# Editing an antibody Fv against bacterial acylphosphatase

The target is a bacterial acylphosphatase: MALGTRNYNVSGQVQGVGYRWFVMRRAHALGIVGWVRNRRDGTVEVWAEGEETVLDELEKELREGPPGASVRELHGGSVNSSGTHTDFIVRY

The starting Fv, numbered sequentially along each chain: VH: EVQLVQSGAEVKKPGSSVKVSCKASGYTFTSYFMHWVRQAPGQGLEWIGEILPKLGMANYNQKFKDRATLTVDKSTSTAYMELSSLRSEDTAVYYCARNPRLRPDEGGLAIWGQGTLVTVSS VL: DIQMTQSPSSVSASVGDRVTITCKASQGVRNYLAWYQQKPGKSPKLLIYAANTLASGVPSRFSDSGSGTDFTLTISSLQPEDFATYFCQQSYSTPFTFGGGTKVEIK

Here is the predicted structure of the unmutated complex.
Amino acid sequence: MALGTRNYNVSGQVQGVGYRWFVMRRAHALGIVGWVRNRRDGTVEVWAEGEETVLDELEKELREGPPGASVRELHGGSVNSSGTHTDFIVRY
Amino acid sequence: EVQLVQSGAEVKKPGSSVKVSCKASGYTFTSYFMHWVRQAPGQGLEWIGEILPKLGMANYNQKFKDRATLTVDKSTSTAYMELSSLRSEDTAVYYCARNPRLRPDEGGLAIWGQGTLVTVSS
Amino acid sequence: DIQMTQSPSSVSASVGDRVTITCKASQGVRNYLAWYQQKPGKSPKLLIYAANTLASGVPSRFSDSGSGTDFTLTISSLQPEDFATYFCQQSYSTPFTFGGGTKVEIK
């Protein structure tokens, strides 16, 4: 089991379209911990900790988004973290 | 055994509110989304919303957003659905239901309560 | 909202018949599709989820084919306990939505 940490910034039509709830649902289904938040620049930031193959699956979900969203770009990837998250939450 | 046991049938007047309870047992209540779905007589199923008990965060069908409130009491493993400003078209059986938590888990609603009939009449 | 359209609305069939029910989504839902069986006065029972995964305890005569927008539930040899109403449901995007139902009844 290879554990990793990812930090993503998602641009496009991603706020006000149910994107954060979509991410939360997928993270819980995959057993991923971390958080998701809206940023003031109109992007959505995701911090995700879990098994590397599961994180790859989350990344695919983030690029697609829910039907109401239009994802333009997904920036970021693996980061070093000593995070101690125990759940997946919406952060501000 | 995993069970969802709902409160009993209710008869309400238009304009009032109803609060239906759903007591969960046999699993870790905080780990699974709880959903609420209703079925009007002779009609199909309509999703009201979902709540993640661990965080108390809920997501609603826009149709119900102004009238429905989903809550939980983690200490009693009980979920609640309150629907306000009741109308005759709110007459339905209301169900709570739980997703399976599988990896990958985008499953349907595996565990259902027995249903609570809410009748709205003048 | 993603609309789920089922057809037919009802089917008259005999024990042993092969029954097929279709479900069409107004937008792609990938494999986030479930099927339920419901008998009068009872809660829905999950039959299939993730488009092709049989729920625990469900007989192998139930199957699903399709992906994206077009899905088909098949009962390969109808049994007496299978006379019921069947619903599809997408869980790809909120609000989650159900098909209108297909009543399978005795011919």

Every structure and binding outcome here comes from computational prediction rather than measurement.

## Light-chain Q27Y

Does light-chain Q27Y render the binder less effective at binding the target? No, it is predicted to be far more effective. In CDR-L1, glutamine only grazes target P67, whereas tyrosine rests against it, and aromatic rings generally pair well with proline. Neighbours may contribute too: light-chain I2 meets target P67, light-chain Y92 meets target F22, and light-chain Y32 hydrogen-bonds to target R26. This mutant becomes the current lead.

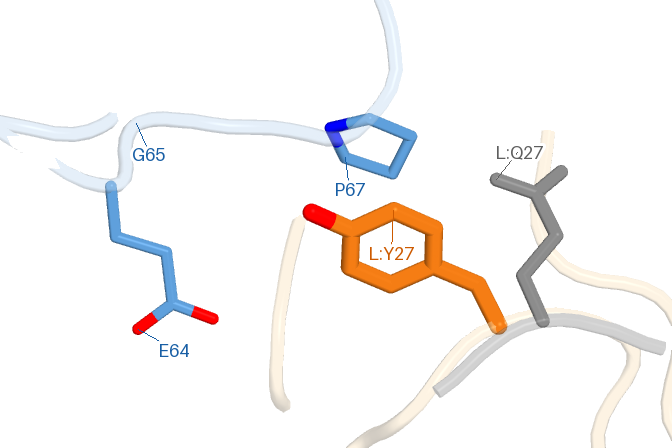
Light-chain Q27Y beside target E64, G65 and P67, with the old side chain gray, the new one orange and target residues blue. Only one of the repeated predictions is pictured each time, with dashes for its possible hydrogen bonds; the text goes by what most predictions agree on, which may be fewer bonds.

## Light-chain F96W

How does light-chain F96W affect recognition of the target? Predicted recognition suffers greatly, and phenylalanine stays. Either ring at this CDR-L3 position only brushes target R25. Elsewhere, heavy-chain D105 gains salt bridges to target R25 and R26, but light-chain Y32 loses its hydrogen bond to target R26 and light-chain Y92 leaves target F22. The larger ring may unsettle its neighbours in this particular setting.

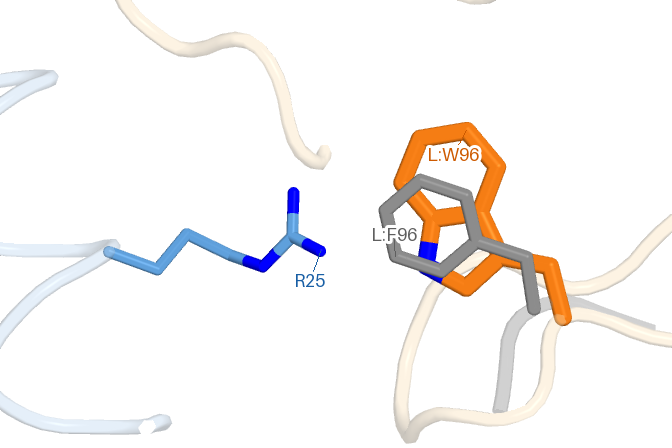
Light-chain F96W beside target R25.

## Light-chain R30H

Does the light-chain R30H mutant bind more tightly than the current lead? No, predicted binding is much weaker, and the edit is dropped. This CDR-L1 arginine forms salt bridges with target E61 and E64. Histidine touches and hydrogen-bonds to target E64 but, being shorter and mostly neutral, makes neither bridge. Those bridges apparently outweigh the arginine's closeness to the positive target R26.

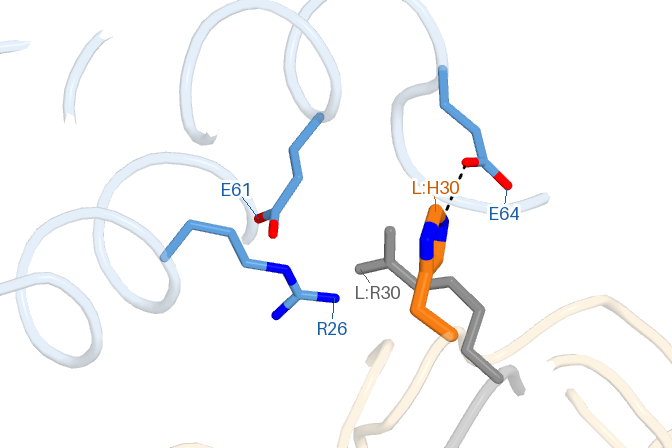
Light-chain R30H beside target R26, E61 and E64.

## Light-chain Y32E

Does light-chain Y32E make this a weaker binder? Yes, far weaker in the prediction, so tyrosine stays. In CDR-L1, glutamate trades tyrosine's hydrogen bond to target R26 for a salt bridge. Although light-chain Y27 gains a hydrogen bond to the target G65 backbone, light-chain Y92 loses its backbone hydrogen bond with target R26, and heavy-chain L52 leaves target H28. Opposite charge seems a poor substitute for the ring's fit.

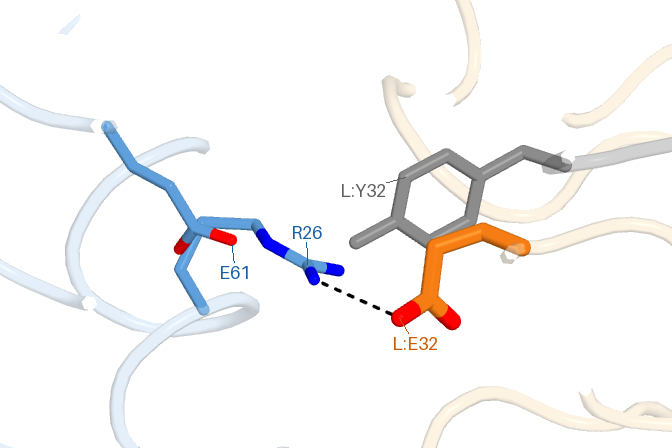
Light-chain Y32E beside target R26 and E61.

## Heavy-chain E50I

Does heavy-chain E50I improve or worsen binding? It worsens predicted binding and is set aside. This CDR-H2 glutamate lies against target W21 and R25, hydrogen-bonding to the first and forming a salt bridge with the second. Isoleucine can make neither bond and holds no lasting contact. The binder also adopts a different pose, suggesting that glutamate helps anchor it.

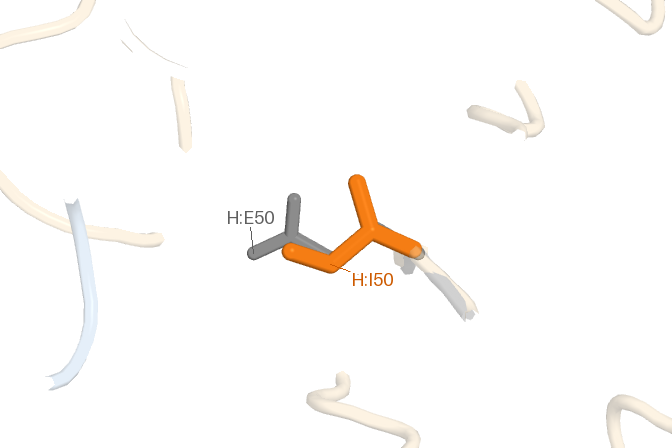
Heavy-chain E50I, with the old binder overlaid on the new pose.

## Heavy-chain N59D

Heavy-chain N59D would impair recognition of the target: true? Not true; recognition is predicted to improve. Asparagine and aspartate both sit against target W21 from CDR-H2, so the contacts do not explain the gain. Added negative charge might suit a helix bearing target R25 and R26, though no new salt bridge appears. The edit joins the current lead.

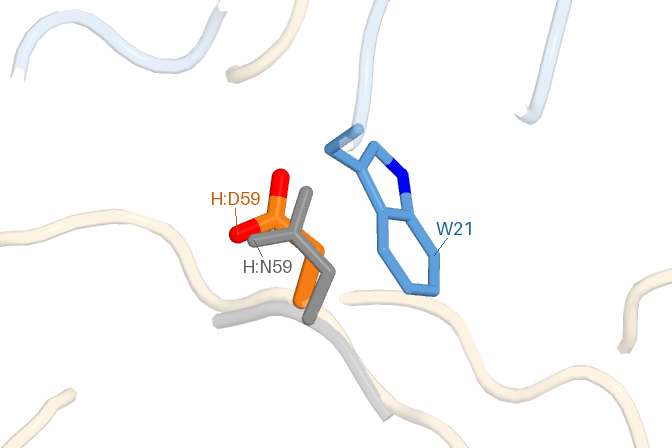
Heavy-chain N59D beside target W21.

## Heavy-chain S31T

Does heavy-chain S31T render the binder less effective? No, it is predicted to be about equally effective. Neither serine nor threonine makes lasting contact with the target from this CDR-H1 position, so the extra methyl group presumably has nothing to engage. Serine stays.

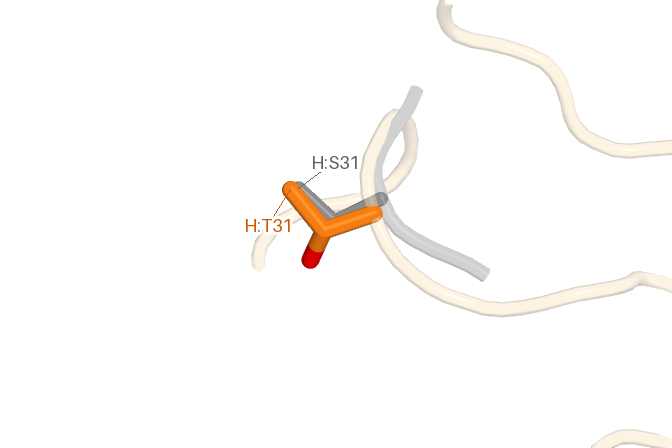
A close-up of heavy-chain S31T.

## Heavy-chain L55F

What does heavy-chain L55F do to recognition? Predicted recognition suffers badly, and leucine is retained. In CDR-H2, leucine nestles against target I89. Phenylalanine touches both target I89 and D87, while light-chain R30 gains a salt bridge to target E57. These added contacts do not account for the loss, although the broad, rigid ring may fit less comfortably than leucine.

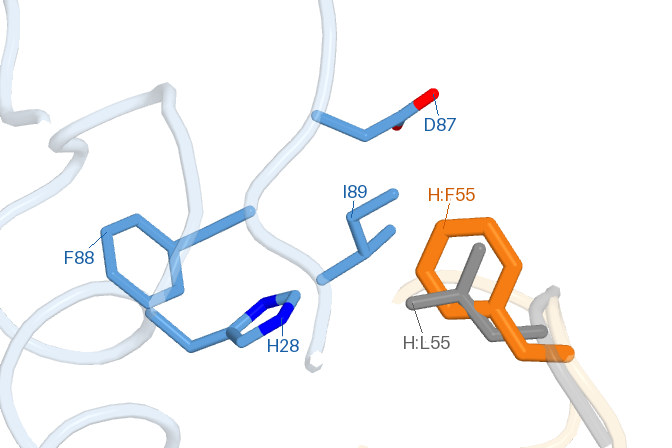
Heavy-chain L55F beside target H28, D87, F88 and I89.

## Heavy-chain D105P

Does the heavy-chain D105P mutant bind more tightly than the current lead? No, computed binding is essentially unchanged. This CDR-H3 aspartate only skims target R25 and A29. Proline gives up those marginal contacts, while neighbouring heavy-chain P104 reaches target L30. Little seems to be at stake in the exchange, and aspartate stays.

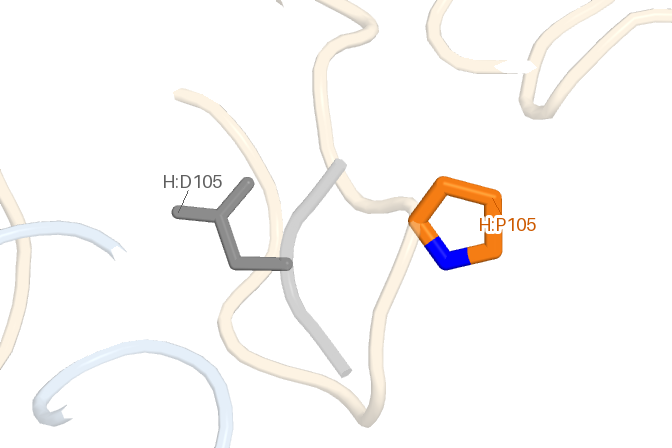
Heavy-chain D105P, with the old binder overlaid on the new pose.

## Heavy-chain P104L

Does heavy-chain P104L make this a weaker binder? No, predicted binding is about the same. The CDR-H3 proline rests on target A29, which leucine only brushes. Neither that contact nor proline's rigidity appears essential in the current lead, which stays as it is.

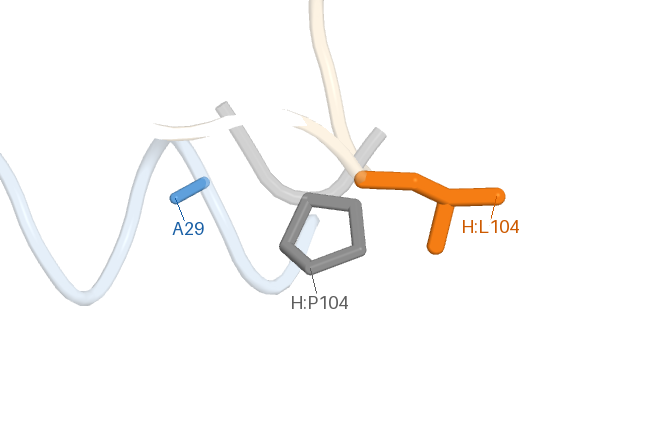
Heavy-chain P104L beside target A29.

## Heavy-chain N99E

Is binding improved or worsened by heavy-chain N99E? It is predicted to improve. Asparagine in CDR-H3 scarcely reaches target R25, but the longer, negative glutamate forms a salt bridge with it. That arginine already pairs with heavy-chain E50, and its broad charged tip can serve several partners. The new bridge probably explains the gain, and the edit is carried forward.

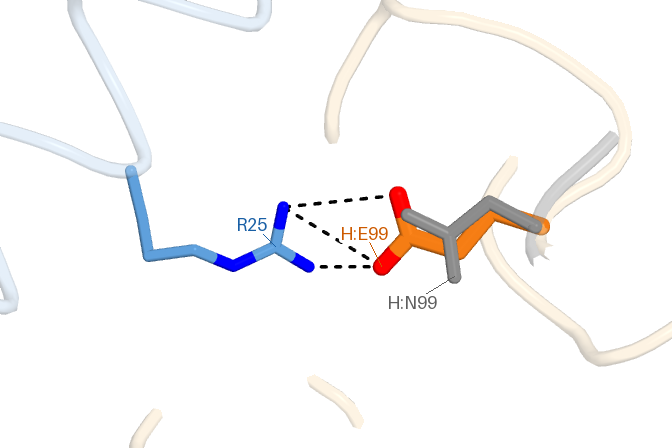
Heavy-chain N99E beside target R25.

## Heavy-chain R101T

Heavy-chain R101T would impair recognition: true? Not true; modelled recognition stays steady. Neither residue engages the target consistently from this CDR-H3 position, so removing the positive charge seems to matter little. The edit is not kept.

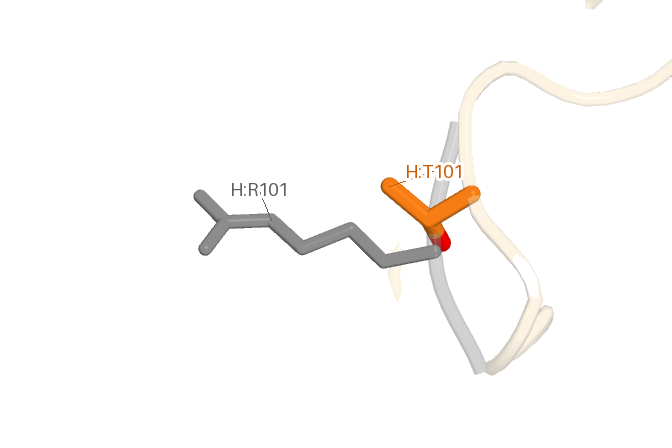
A close-up of heavy-chain R101T.

## Heavy-chain E106Y

Is the binder less effective with heavy-chain E106Y? No, it is expected to bind about as well. This CDR-H3 glutamate pairs with target R26 in the starting design but has no persistent contact in the current lead. Tyrosine finds none either, so there is apparently little to lose or gain. Glutamate stays.

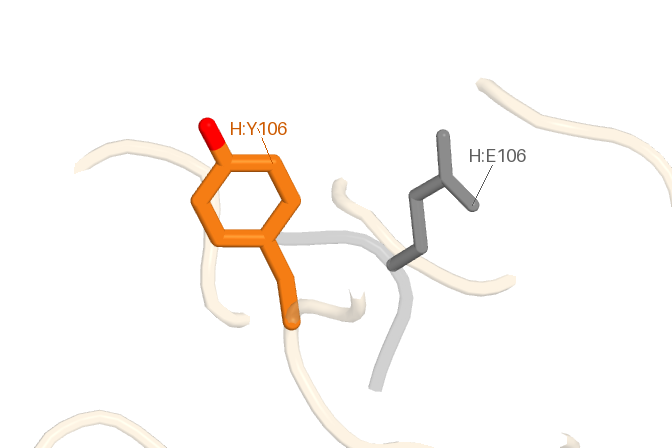
A close-up of heavy-chain E106Y.

## Heavy-chain L102A

How does recognition respond to heavy-chain L102A? Predicted recognition improves. Leucine in CDR-H3 lightly touches target H28 and A29, while alanine has no stable contact. However, heavy-chain P104 now settles against target R25 and H28, even as light-chain S93 leaves target P67. The smaller side chain may let the loop sit closer to the target helix. This mutant becomes the current lead.

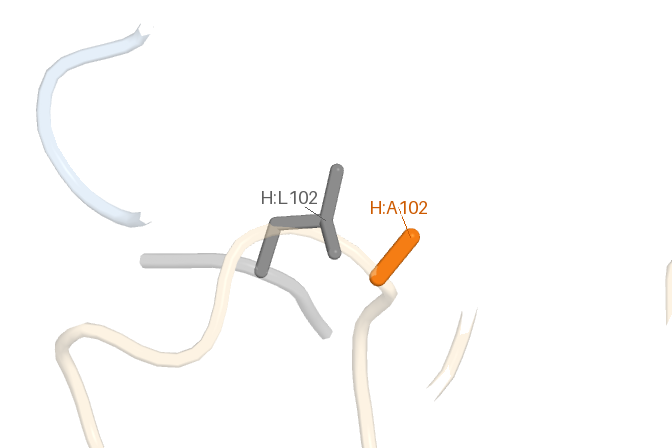
Heavy-chain L102A, with the old binder overlaid on the new pose.

## Light-chain N31K

Does the light-chain N31K mutant bind more tightly than the current lead? No, predicted binding hardly changes. Although its CDR-L1 neighbours engage the target, this position makes no sustained contact as asparagine or lysine. Heavy-chain K54 loses its close packing with target D87 at no evident cost. Asparagine stays.

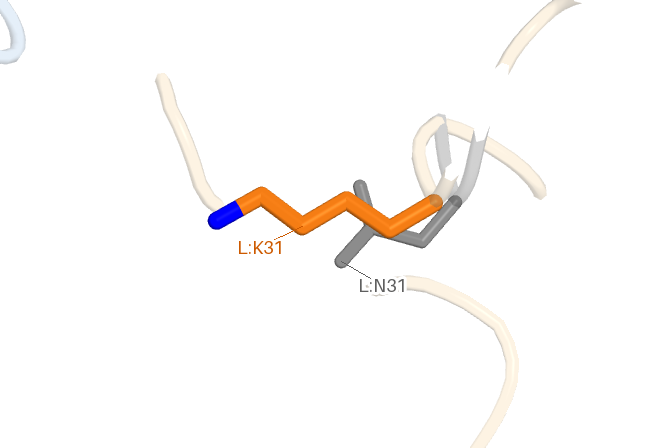
A close-up of light-chain N31K.

## Heavy-chain D105L

Does heavy-chain D105L weaken the binder? No, computed binding is about level, and the edit is left out. Aspartate in CDR-H3 only grazes target A29, whereas leucine lies against target R25 and A29. Heavy-chain L52 and R103 also reach target H28, but heavy-chain P104 loses target R25, H28 and A29. The gains and losses plausibly cancel.

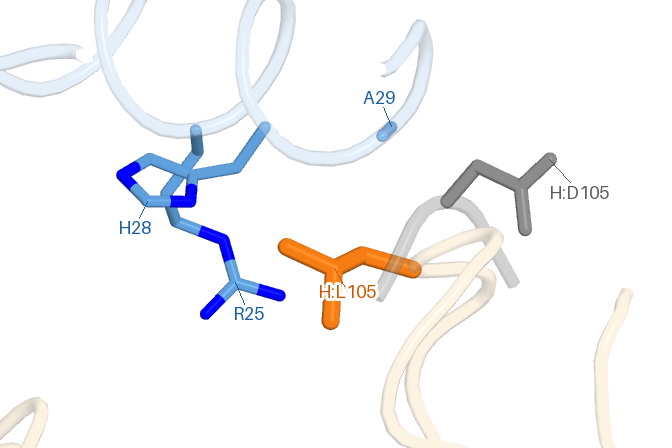
Heavy-chain D105L beside target R25, H28 and A29.

## Light-chain Y92L

Does light-chain Y92L improve or worsen binding? It worsens predicted binding, so tyrosine is retained. This CDR-L3 tyrosine fits against target F22, E64 and P67, and hydrogen-bonds to target E64 and the target G65 backbone. Leucine keeps only the position's backbone hydrogen bond with target R26, and light-chain Y32 loses its own bond to that arginine. Ring and hydroxyl probably both help, though this edit removes them together.

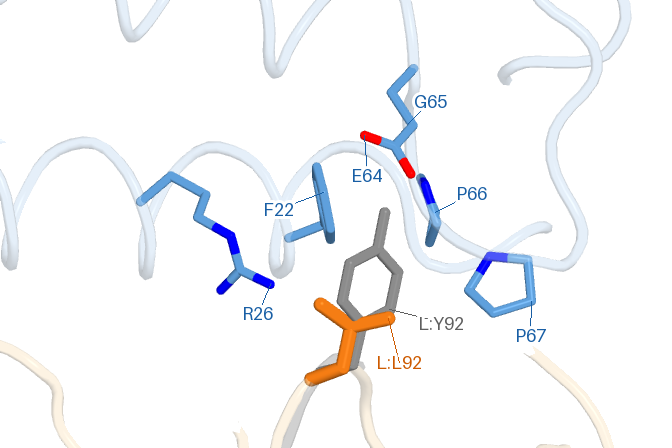
Light-chain Y92L beside target F22, R26, E64, G65, P66 and P67.

## Light-chain F96W in a changed setting

Light-chain F96W would impair recognition by the current lead: true? Not true; predicted recognition holds steady this time. Phenylalanine in CDR-L3 now rests against target R25, which tryptophan only brushes, and the edit costs heavy-chain P104 its contacts with target H28 and A29. Yet light-chain Y32 and Y92 keep the contacts they lose in the earlier F96W mutant, which may explain the tolerance. The edit is not adopted.

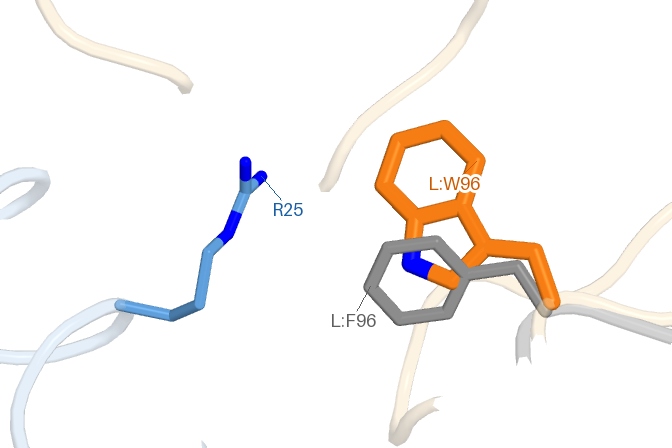
Light-chain F96W beside target R25.

## The resulting design

The best design combines light-chain Q27Y with heavy-chain N59D+N99E+L102A and is predicted to bind far better than the starting Fv.

Its sequence: VH: EVQLVQSGAEVKKPGSSVKVSCKASGYTFTSYFMHWVRQAPGQGLEWIGEILPKLGMADYNQKFKDRATLTVDKSTSTAYMELSSLRSEDTAVYYCAREPRARPDEGGLAIWGQGTLVTVSS VL: DIQMTQSPSSVSASVGDRVTITCKASYGVRNYLAWYQQKPGKSPKLLIYAANTLASGVPSRFSDSGSGTDFTLTISSLQPEDFATYFCQQSYSTPFTFGGGTKVEIK

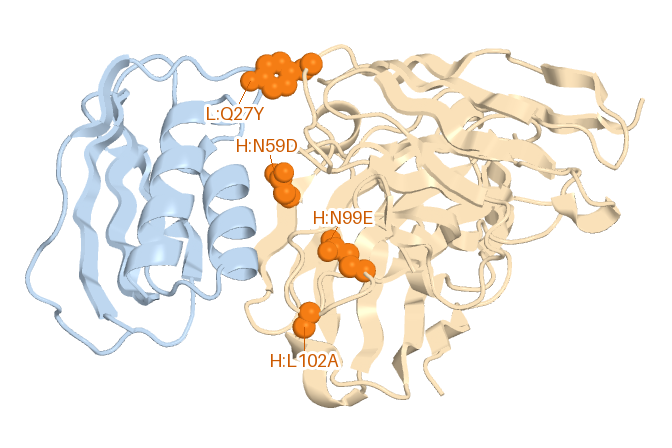
The final complex, with the target pale blue, the binder pale orange and side chains that differ from the start as orange spheres.

## What this target wants from a binder

Around target W21 and R25, the predictions favor acidic side chains: heavy-chain E50 and E99 pair with the arginine, and heavy-chain D59 sits by the tryptophan. Around target P67, F22 and R26, they favor tyrosines at light-chain positions 27, 92 and 32, which offer flat surfaces and hydrogen bonds. Target E61 and E64 suit a long, positive partner, light-chain R30.

Near target I89, the predictions prefer leucine to phenylalanine at heavy-chain position 55. They also prefer small alanine at heavy-chain position 102, perhaps because it lets CDR-H3 settle. The edits tried at heavy-chain positions 31, 101, 104, 105 and 106 and light-chain position 31 make little difference.

The predictions argue against giving up the salt bridges of heavy-chain E50 or light-chain R30, and against replacing the interface tyrosines, even for a new charge pair. Tryptophan at light-chain position 96 is costly in one setting and neutral in another, so phenylalanine is the safer choice.